The target is a Toprim domain-containing protein from Candidatus Micrarchaeota. The site spans several helices, a loop and a strand, where hydrophobic patches lie among many charged side chains. The binder is an antibody Fv, numbered sequentially along each chain.

Target sequence: MRRLQRKQKFLKRTLRELGESGAVILVEGKRDREALERIGVKNRIFLINMSPDRLCERISRTAGEAVILTDFDAAGERLCKRVEEALRSYSVLPNTEMRRKFRYLLGVYNFEEIDRKLEEFEKKVEGDLNG

Starting binder: VH: EVQLQESGPSLVKPSQTLSLTCSVTGDSIRSQAWSWIRKFPGNKLEYMGYIGGLELTYYHPSLKSRISITRDTSKNQYYLQLNSVTTEDTATYYCASGISGVWGAGTTVTVSS VL: DIVLTQSPATLSVTPGDSVSLSCRASQSVDNDLHWYQQKSHESPRLLIKYTSTRESGIPSRFSGSGSGTDFTLSINSVETEDFGMYFCQQYFQNPYTFGGGTKLEIK

Predicted starting complex, target first:
């Protein structure tokens, strides 16, 4: 009960820090972007729909940090590593910590589900405590 | 299908606070972003801000000192407060789902002494 | 602030005509350019997102194109229900801004 409220505070701080960071966000597809937009993420979101080198060149003109939010399947993990390496070569700081926080806090495995996961979480905080 | 309906006063005096309500039906307002947009005389649109997941907010920089967007999930409503209004705040105010997906019908507010 | 300039301000056409509406950005907005329709006495409606992606339920006669600073909304064979205001919007950069609109009216 109080553990869930502490988790909510941490999650709120995590989302606020993301939004205030000035970082861009990198996702695999349109559905991931739409889910993040639905929950109110205000960062610019780029799709990983071209070579990492070309993508990171574009990003380097607009941001100094990029948050990588690829899925946790094998392909998503490999893509995360490739994009991370490319970002460093363009002097853009890669952030993979946020990705792990969303998995830990919300159980996100595929980022297209983040809006549903957040809704389920908020329902638990509201409904189960009040009963 | 989501439906949004604005409600509030049609006339507000300068220096007072404008308060509007958006009532949402057809979906829960929980976790998603919900916006306020206004249209000035002459068809100029301004994106005012939104409230998103965990009640995190975004505000237009020029409004940041006097705007507040809040929500009440038990009533499935979200709210706009705009402090210290002037005649330049006369506009039609819209609520909208997401950044600007489905819009309400709009409510016209006149600020006049 | 990114200024979006729409032209023409008014476009008078006969149903069946094909038209193009222009939106020009003061700086690049990549593909983060969106189009809305507002008919008389109705709510604004999202037509096109991300330059060229039609929203669900929008007729195929509407299409969007462009990139960077120059964008176009095209309507093939205008129908009587299409008359009204059209706005472009960017949310590439805060503050998010709209164009001044184009009025599509019957000739």
């Amino acid at each position: 009960m109080r553990r869930l409220q502490r988790k909510q505070k941490f999650l709120k701080r995590t989302l606020r820090e993301l939004g205030e960071s000035g970082a861009v966000i990198l996702v695999e597809g349109k559905r991931d972007r739409e889910a993040l937009e639905r929950i109110g993420v205000k960062n610019r979101i780029f799709l990983i729909n071209m070579s990492p080198d070309r993508l990171c060149e574009r990003i380097s003109r607009t941001a100094g940090e990029a948050v990588i939010l690829t899925d946790f399947d094998a392909a998503g993990e490999r893509l995360c590593k490739r994009v991370e390496e490319a970002l460093r070569s363009y002097s853009v700081l890669p952030n993979t910590e946020m990705r792990r926080k969303f998995r830990y806090l919300l159980g996100v495995y595929n980022f297209e589900e983040i809006d549903r996961k957040l809704e389920e979480f908020e329902k638990k905080v509201e409904g189960d405590l009040n009963g | 299908e989501v439906q949004l309906q604005e409600s509030g006063p049609s006339l507000v005096k300068p220096s007072q606070t404008l308060s509007l309500t958006c009532s949402v039906t057809g979906d829960s307002i929980r976790s998603q972003a919900w916006s306020w947009i206004r249209k000035f005389p002459g068809n100029k649109l301004e994106y005012m801000g939104y409230i998103g997941g965990l009640e995190l907010t975004y505000y237009h920089p020029s409004l940041k000192s006097r705007i507040s967007i809040t929500r009440d999930t038990s009533k499935n409503q979200y709210y706009l407060q705009l402090n210290s209004v002037t005649t330049e705040d006369t506009a039609t105010y819209y609520c909208a789902s997401g950044i600007s997906g489905v819009w309400g019908a709009g409510t016209t507010v006149t600020v006049s002494s | 602030d990114i200024v979006l300039t729409q032209s023409p301000a008014t476009l008078s056409v006969t149903p069946g005509d094909s038209v193009s509406l222009s939106c020009r950005a003061s700086q690049s907005v990549d593909n983060d350019l969106h189009w809305y329709q507002q008919k008389s006495h109705e709510s604004p409606r999202l037509l096109i997102k991300y330059t060229s992606t039609r929203e669900s339920g929008i007729p195929s006669r509407f299409s969007g194109s462009g990139s960077g600073t120059d964008f176009t909304l095209s309507i093939n064979s205008v129908e009587t229900e299409d008359f009204g205001m059209y706005f472009c919007q960017q949310y590439f950069q805060n503050p998010y801004t709209f164009g001044g609109g184009t009025k599509l009216e019957i000739k």

All structures and outcomes here are predictions from a structural model, plausible but untested by experiment. Binder residues carry a VH or VL label, and unlabelled residues are the target's. Each variant is compared with the reference, the best design up to that point.

## Variant 1

VH S31Y and VH A33I alter CDR-H1, where the serine contacts L118, E119 and E122 and the alanine's backbone hydrogen-bonds to that of R38. The change greatly decreases predicted affinity. No reliable pose emerges, perhaps because the larger side chains crowd this close approach.

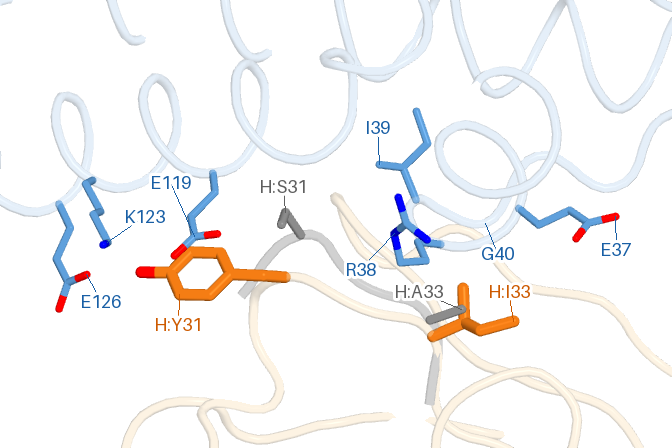
VH S31Y and VH A33I near R38 and E119, with old side chains gray, new ones orange and target residues blue. Only one of the repeated predictions is pictured each time, with dashes for its possible hydrogen bonds; the description keeps to bonds found in a majority of the models.

## Variant 2

VH Y50W replaces a CDR-H2 tyrosine that rests on G40 and hydrogen-bonds to its backbone. If it is made, binding is likely to be poorer. Tryptophan lies against K42 instead, which suggests that the tyrosine's fit at G40 matters.

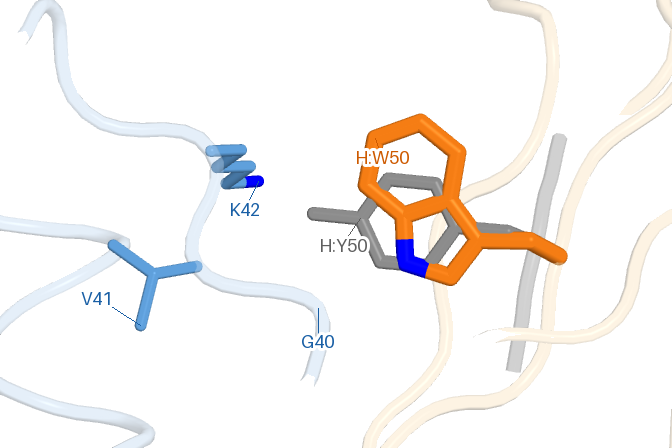
VH Y50W beside G40, V41 and K42.

## Variant 3

VL F92W enlarges a CDR-L3 ring lying against R44. Carrying it, the binder is predicted to bind better than the reference. Tryptophan keeps that contact, adds a backbone hydrogen bond to R44 and reaches F46, probably covering more of the strand. The replacement is kept.

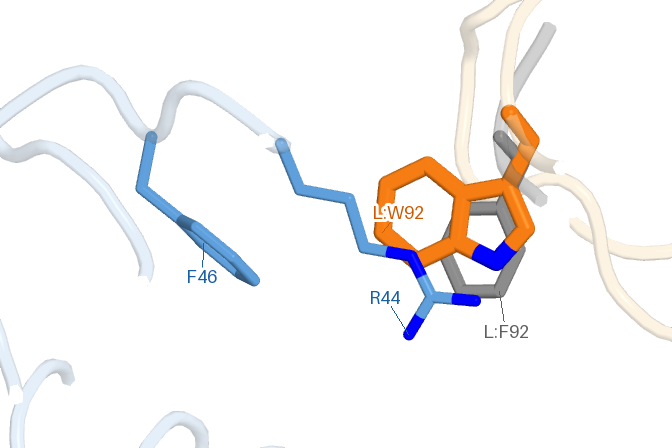
VL F92W beside R44 and F46.

## Variant 4

VH A33E and VH Y50T change the partners of R38 and G40, VL N94Q a residue grazing K42, and VL N31E one without stable contact. Together they decrease predicted affinity. Both new VH residues and the glutamine engage K42, apparently without making up for the lost tyrosine.

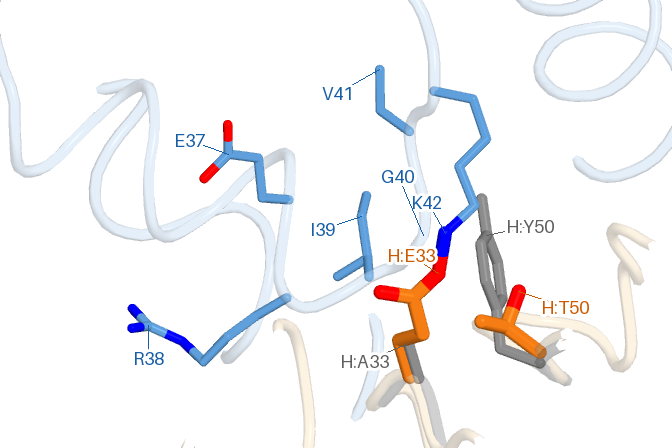
VH A33E and VH Y50T near R38, G40 and K42.

## Variant 5

VH L56N replaces a leucine lying across K12, L15 and R16, and VL D30Y an aspartate paired with R58. With both, binding is likely to be much poorer. The pose is uncertain; lost hydrophobic packing and added bulk near R58 are both possible causes.

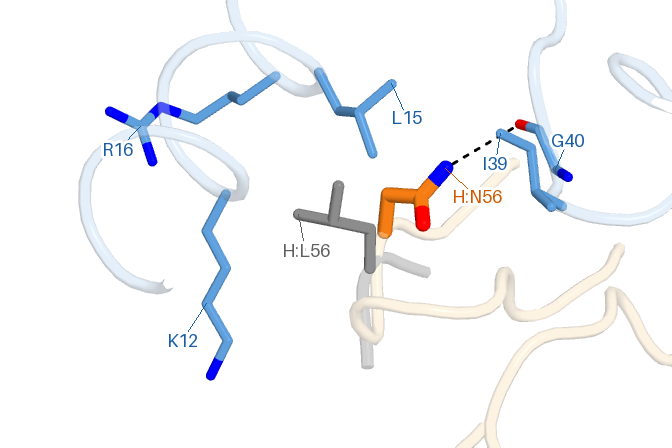
VH L56N near K12, L15 and R16.

## Variant 6

VH Y50Q and VH G53E alter residues bonded to the G40 and I39 backbones, alongside the peripheral VH E55S and VL Q93Y. This binder is predicted to bind far worse than the reference. Glutamine preserves the G40 hydrogen bond, but the new glutamate approaches E122 and may be repelled. VL W92 also loses its bond to R44.

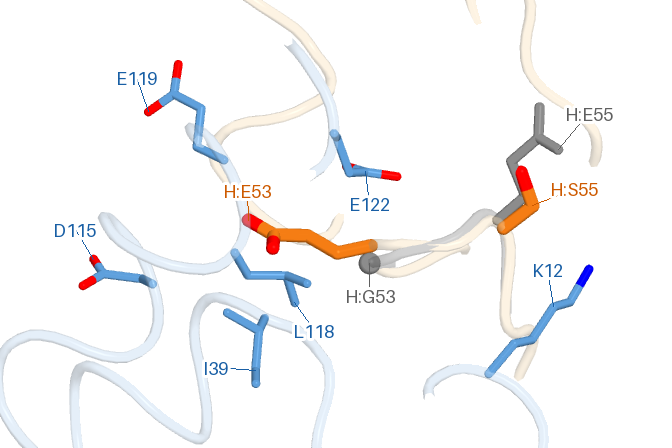
VH G53E and VH E55S near K12, I39 and E122.

## Variant 7

VH A33P, VH Y50D and VH G53Y replace the backbone partners of R38, G40 and I39, while VH L54I alters a contact with L11, K12, L118 and E122. The change greatly decreases computed affinity. The aspartate pairs with K42, but the hydrogen bonds along R38–G40 disappear, a plausible cause. Proline, notably, has no backbone NH to donate.

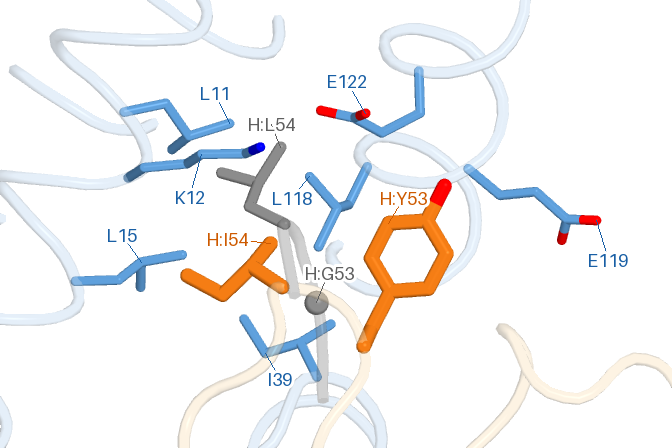
VH L54I and VH G53Y among K12, L15, L118 and E122.

## Variant 8

VH G52T and VH G53V add side chains where one glycine skims I39 and the other bonds to its backbone. If both are made, binding is likely to be better. Threonine meets G40, while valine keeps the bond and nestles against I39 and L118. The pair may fill empty space and stiffen CDR-H2, and both carry forward.

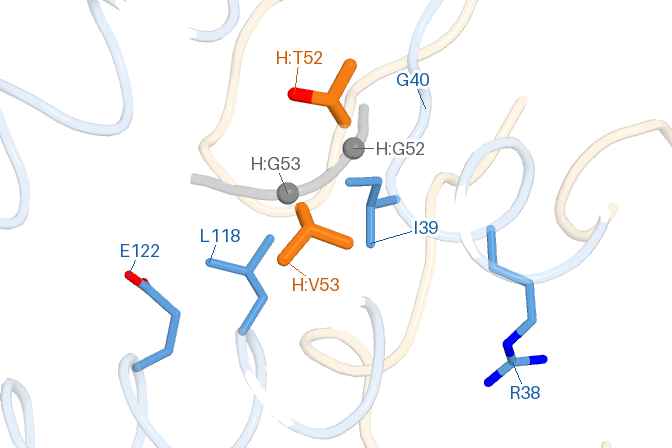
VH G52T and VH G53V near I39, G40 and L118.

## Variant 9

VH S31Q and VH Q32E alter contacts with R38, VH E55D a faint one with K12, and VL Y50S a ring against R33 and E37. Carrying these, the binder is expected to bind far worse than the reference. Without a dependable pose the cause is unclear, though losing the ring may contribute.

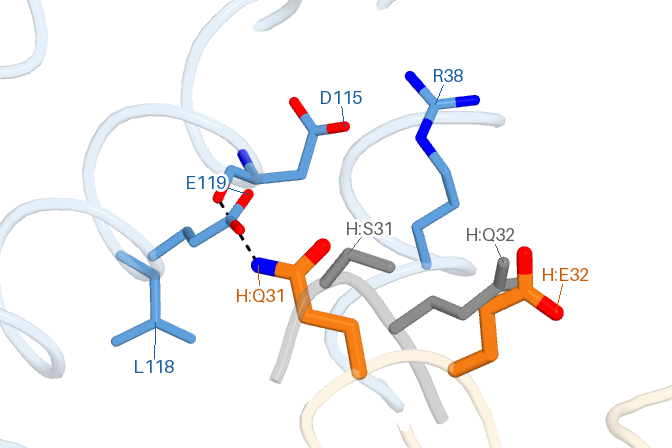
VH S31Q and VH Q32E near R38, D115 and E119.

## Variant 10

VH V53I lengthens the side chain against I39 and L118, while VL Y91T, VL Q93G and VL Y96W affect residues with little or no contact. The change decreases modelled affinity. Isoleucine retains the packing but loses the I39 backbone bond, and tryptophan meets K42. These shifts single out no cause.

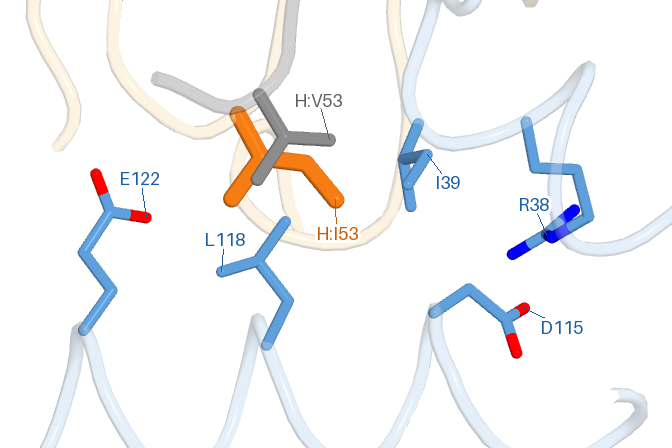
VH V53I beside I39 and L118.

## Variant 11

VH S31T adds a methyl group to a serine that now makes a backbone hydrogen bond with R38. With it, binding is likely to be poorer. Threonine contacts E119 and loses the bond, suggesting that a branched side chain sits awkwardly here.

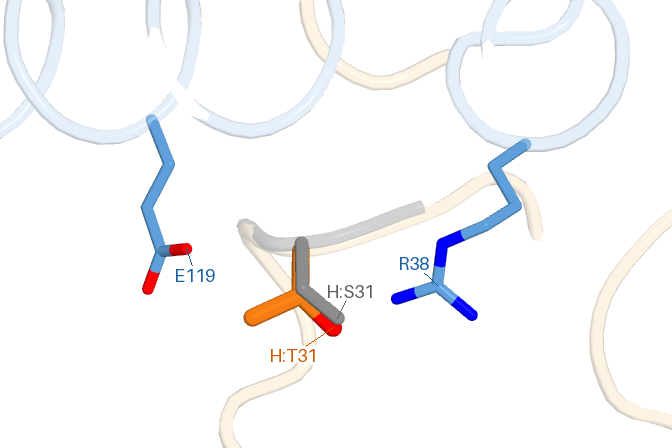
VH S31T near R38 and E119.

## Variant 12

VH G98V, VH I99T and VL D32F replace residues lacking stable contacts, and VL T53E one that brushes K30. This binder is predicted to bind better than the reference. Valine meets R38, phenylalanine covers R44 and F46, and glutamate lies against K30 and forms a salt bridge with R33; threonine only grazes the target. The broader interface probably explains the gain, which comes although VH V53 loses its backbone bond. All four replacements are kept.

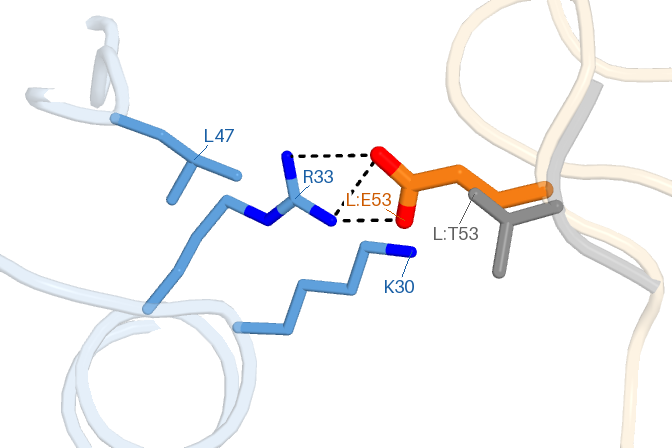
VL T53E near K30, R33 and L47.

## Variant 13

VH D27S removes a charge at the fringe of R38, and VL D30S one paired with R58. The change leaves predicted affinity about the same. VL S30 hydrogen-bonds to R58, perhaps substituting for the salt bridge. VH S31 loses its R38 bond, so that bond alone seems dispensable. The reference stands.

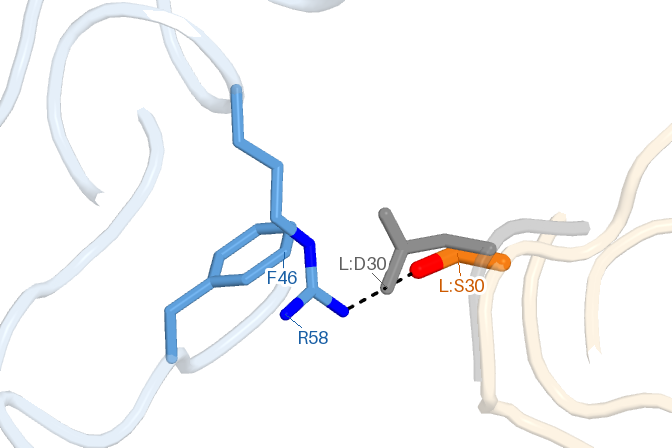
VL D30S near F46 and R58.

## Variant 14

VH T52I replaces the threonine against G40, and VL Q93G a glutamine skimming R44. If both are made, binding is likely to be poorer. Isoleucine also reaches I39, but VH L54 leaves L15 and L118, so the extra bulk may displace CDR-H2.

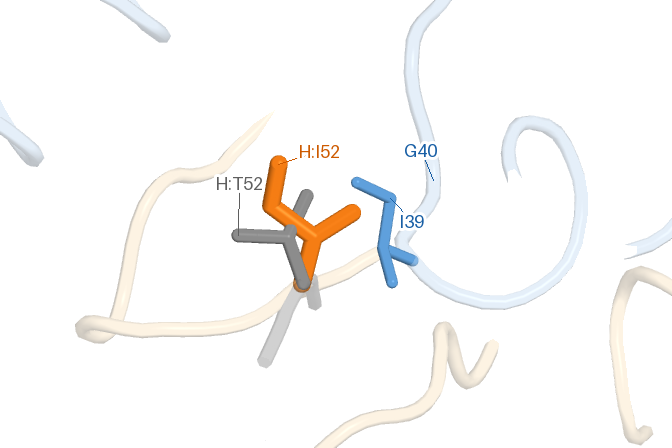
VH T52I beside I39 and G40.

## Variant 15

VH R30N replaces the arginine paired with E126, and VL W92N the tryptophan now against R44, F46 and T62. Carrying both, the binder is predicted to bind like the reference, which is retained. The asparagines hydrogen-bond to E126 and R44, respectively, possibly offsetting the lost contacts.

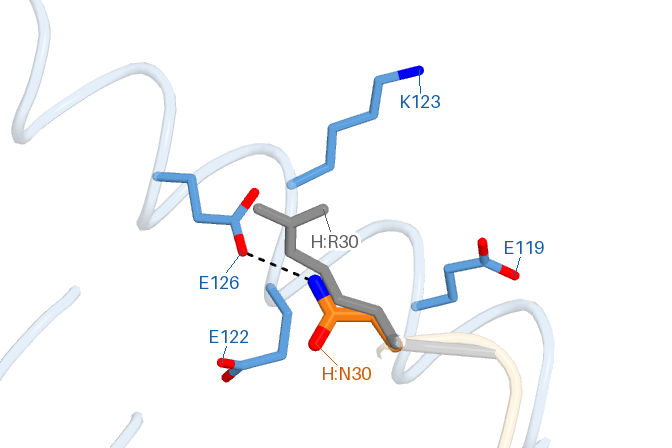
VH R30N near K123 and E126.

## Variant 16

VH A33V, VH Y50W and VH Y58D alter contacts with R38, G40 and K42, and VH E55H a marginal one with K12. Together they decrease predicted affinity. The aspartate forms a salt bridge with K42, but the lost backbone bonds at R38 and G40 and reduced VH L54 packing probably outweigh it.

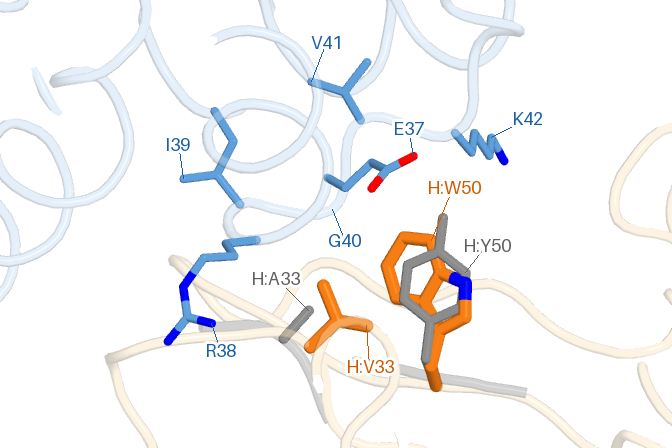
VH A33V and VH Y50W near R38, G40 and K42.

## Variant 17

VL R54L and VL Y91T change residues with no lasting target contact. With both, binding is likely to be comparable. Neither new residue engages the target, which presumably explains the result, and neither is kept.

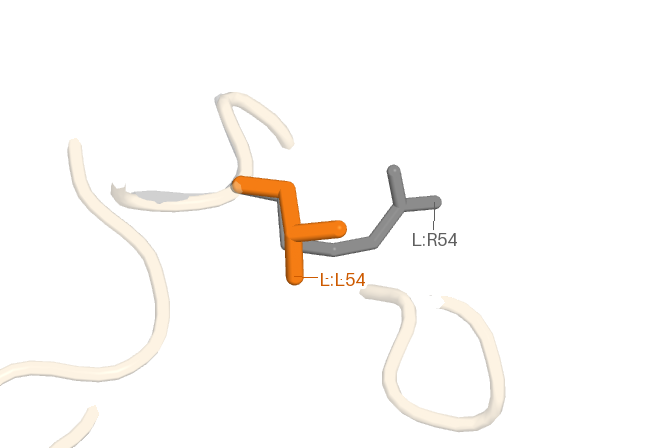
VL R54L, with no target residue close enough to draw.

## The resulting design

Variant 12 is the best overall and is predicted to bind far better than the start. It combines VH G52T, VH G53V, VH G98V and VH I99T with VL D32F, VL T53E and VL F92W.

Final binder: VH: EVQLQESGPSLVKPSQTLSLTCSVTGDSIRSQAWSWIRKFPGNKLEYMGYITVLELTYYHPSLKSRISITRDTSKNQYYLQLNSVTTEDTATYYCASVTSGVWGAGTTVTVSS VL: DIVLTQSPATLSVTPGDSVSLSCRASQSVDNFLHWYQQKSHESPRLLIKYTSERESGIPSRFSGSGSGTDFTLSINSVETEDFGMYFCQQYWQNPYTFGGGTKLEIK

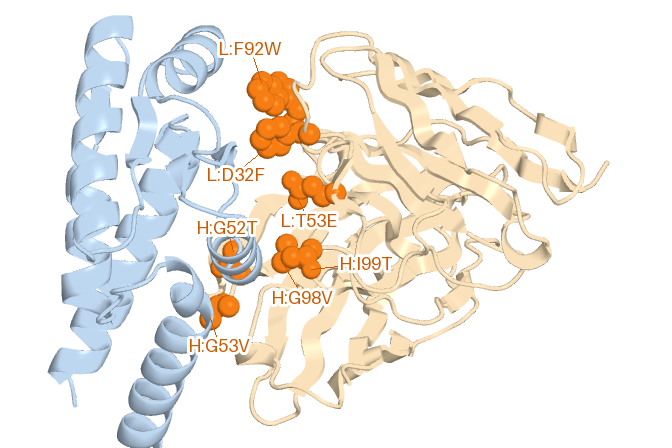
The final complex, with the target pale blue, the binder pale orange and side chains that differ from the start as orange spheres.

The predictions favor a close fit along R38–G40: small residues at VH 31 and VH 33, tyrosine at VH 50, and modest branched side chains at VH 52, VH 53 and VH 98. Leucines at VH 54 and VH 56 cover the neighboring helical surface around L11, L15 and L118.

In VL, they favor aromatic rings at positions 32 and 92 over R44 and F46, tyrosine at 50 against E37, and glutamate at 53 near R33. Many of these preferences come from combined replacements, so individual contributions remain uncertain. Neutral hydrogen-bonding residues appear tolerable at VH 30, VL 30 and even VL 92 once VL F32 is present.

The changes to avoid, by these predictions, are added bulk at VH 31 or VH 33, side chains larger than threonine and valine at VH 52 and VH 53, an acid facing E122, and trading the tyrosine's fit at G40 for contacts with K42.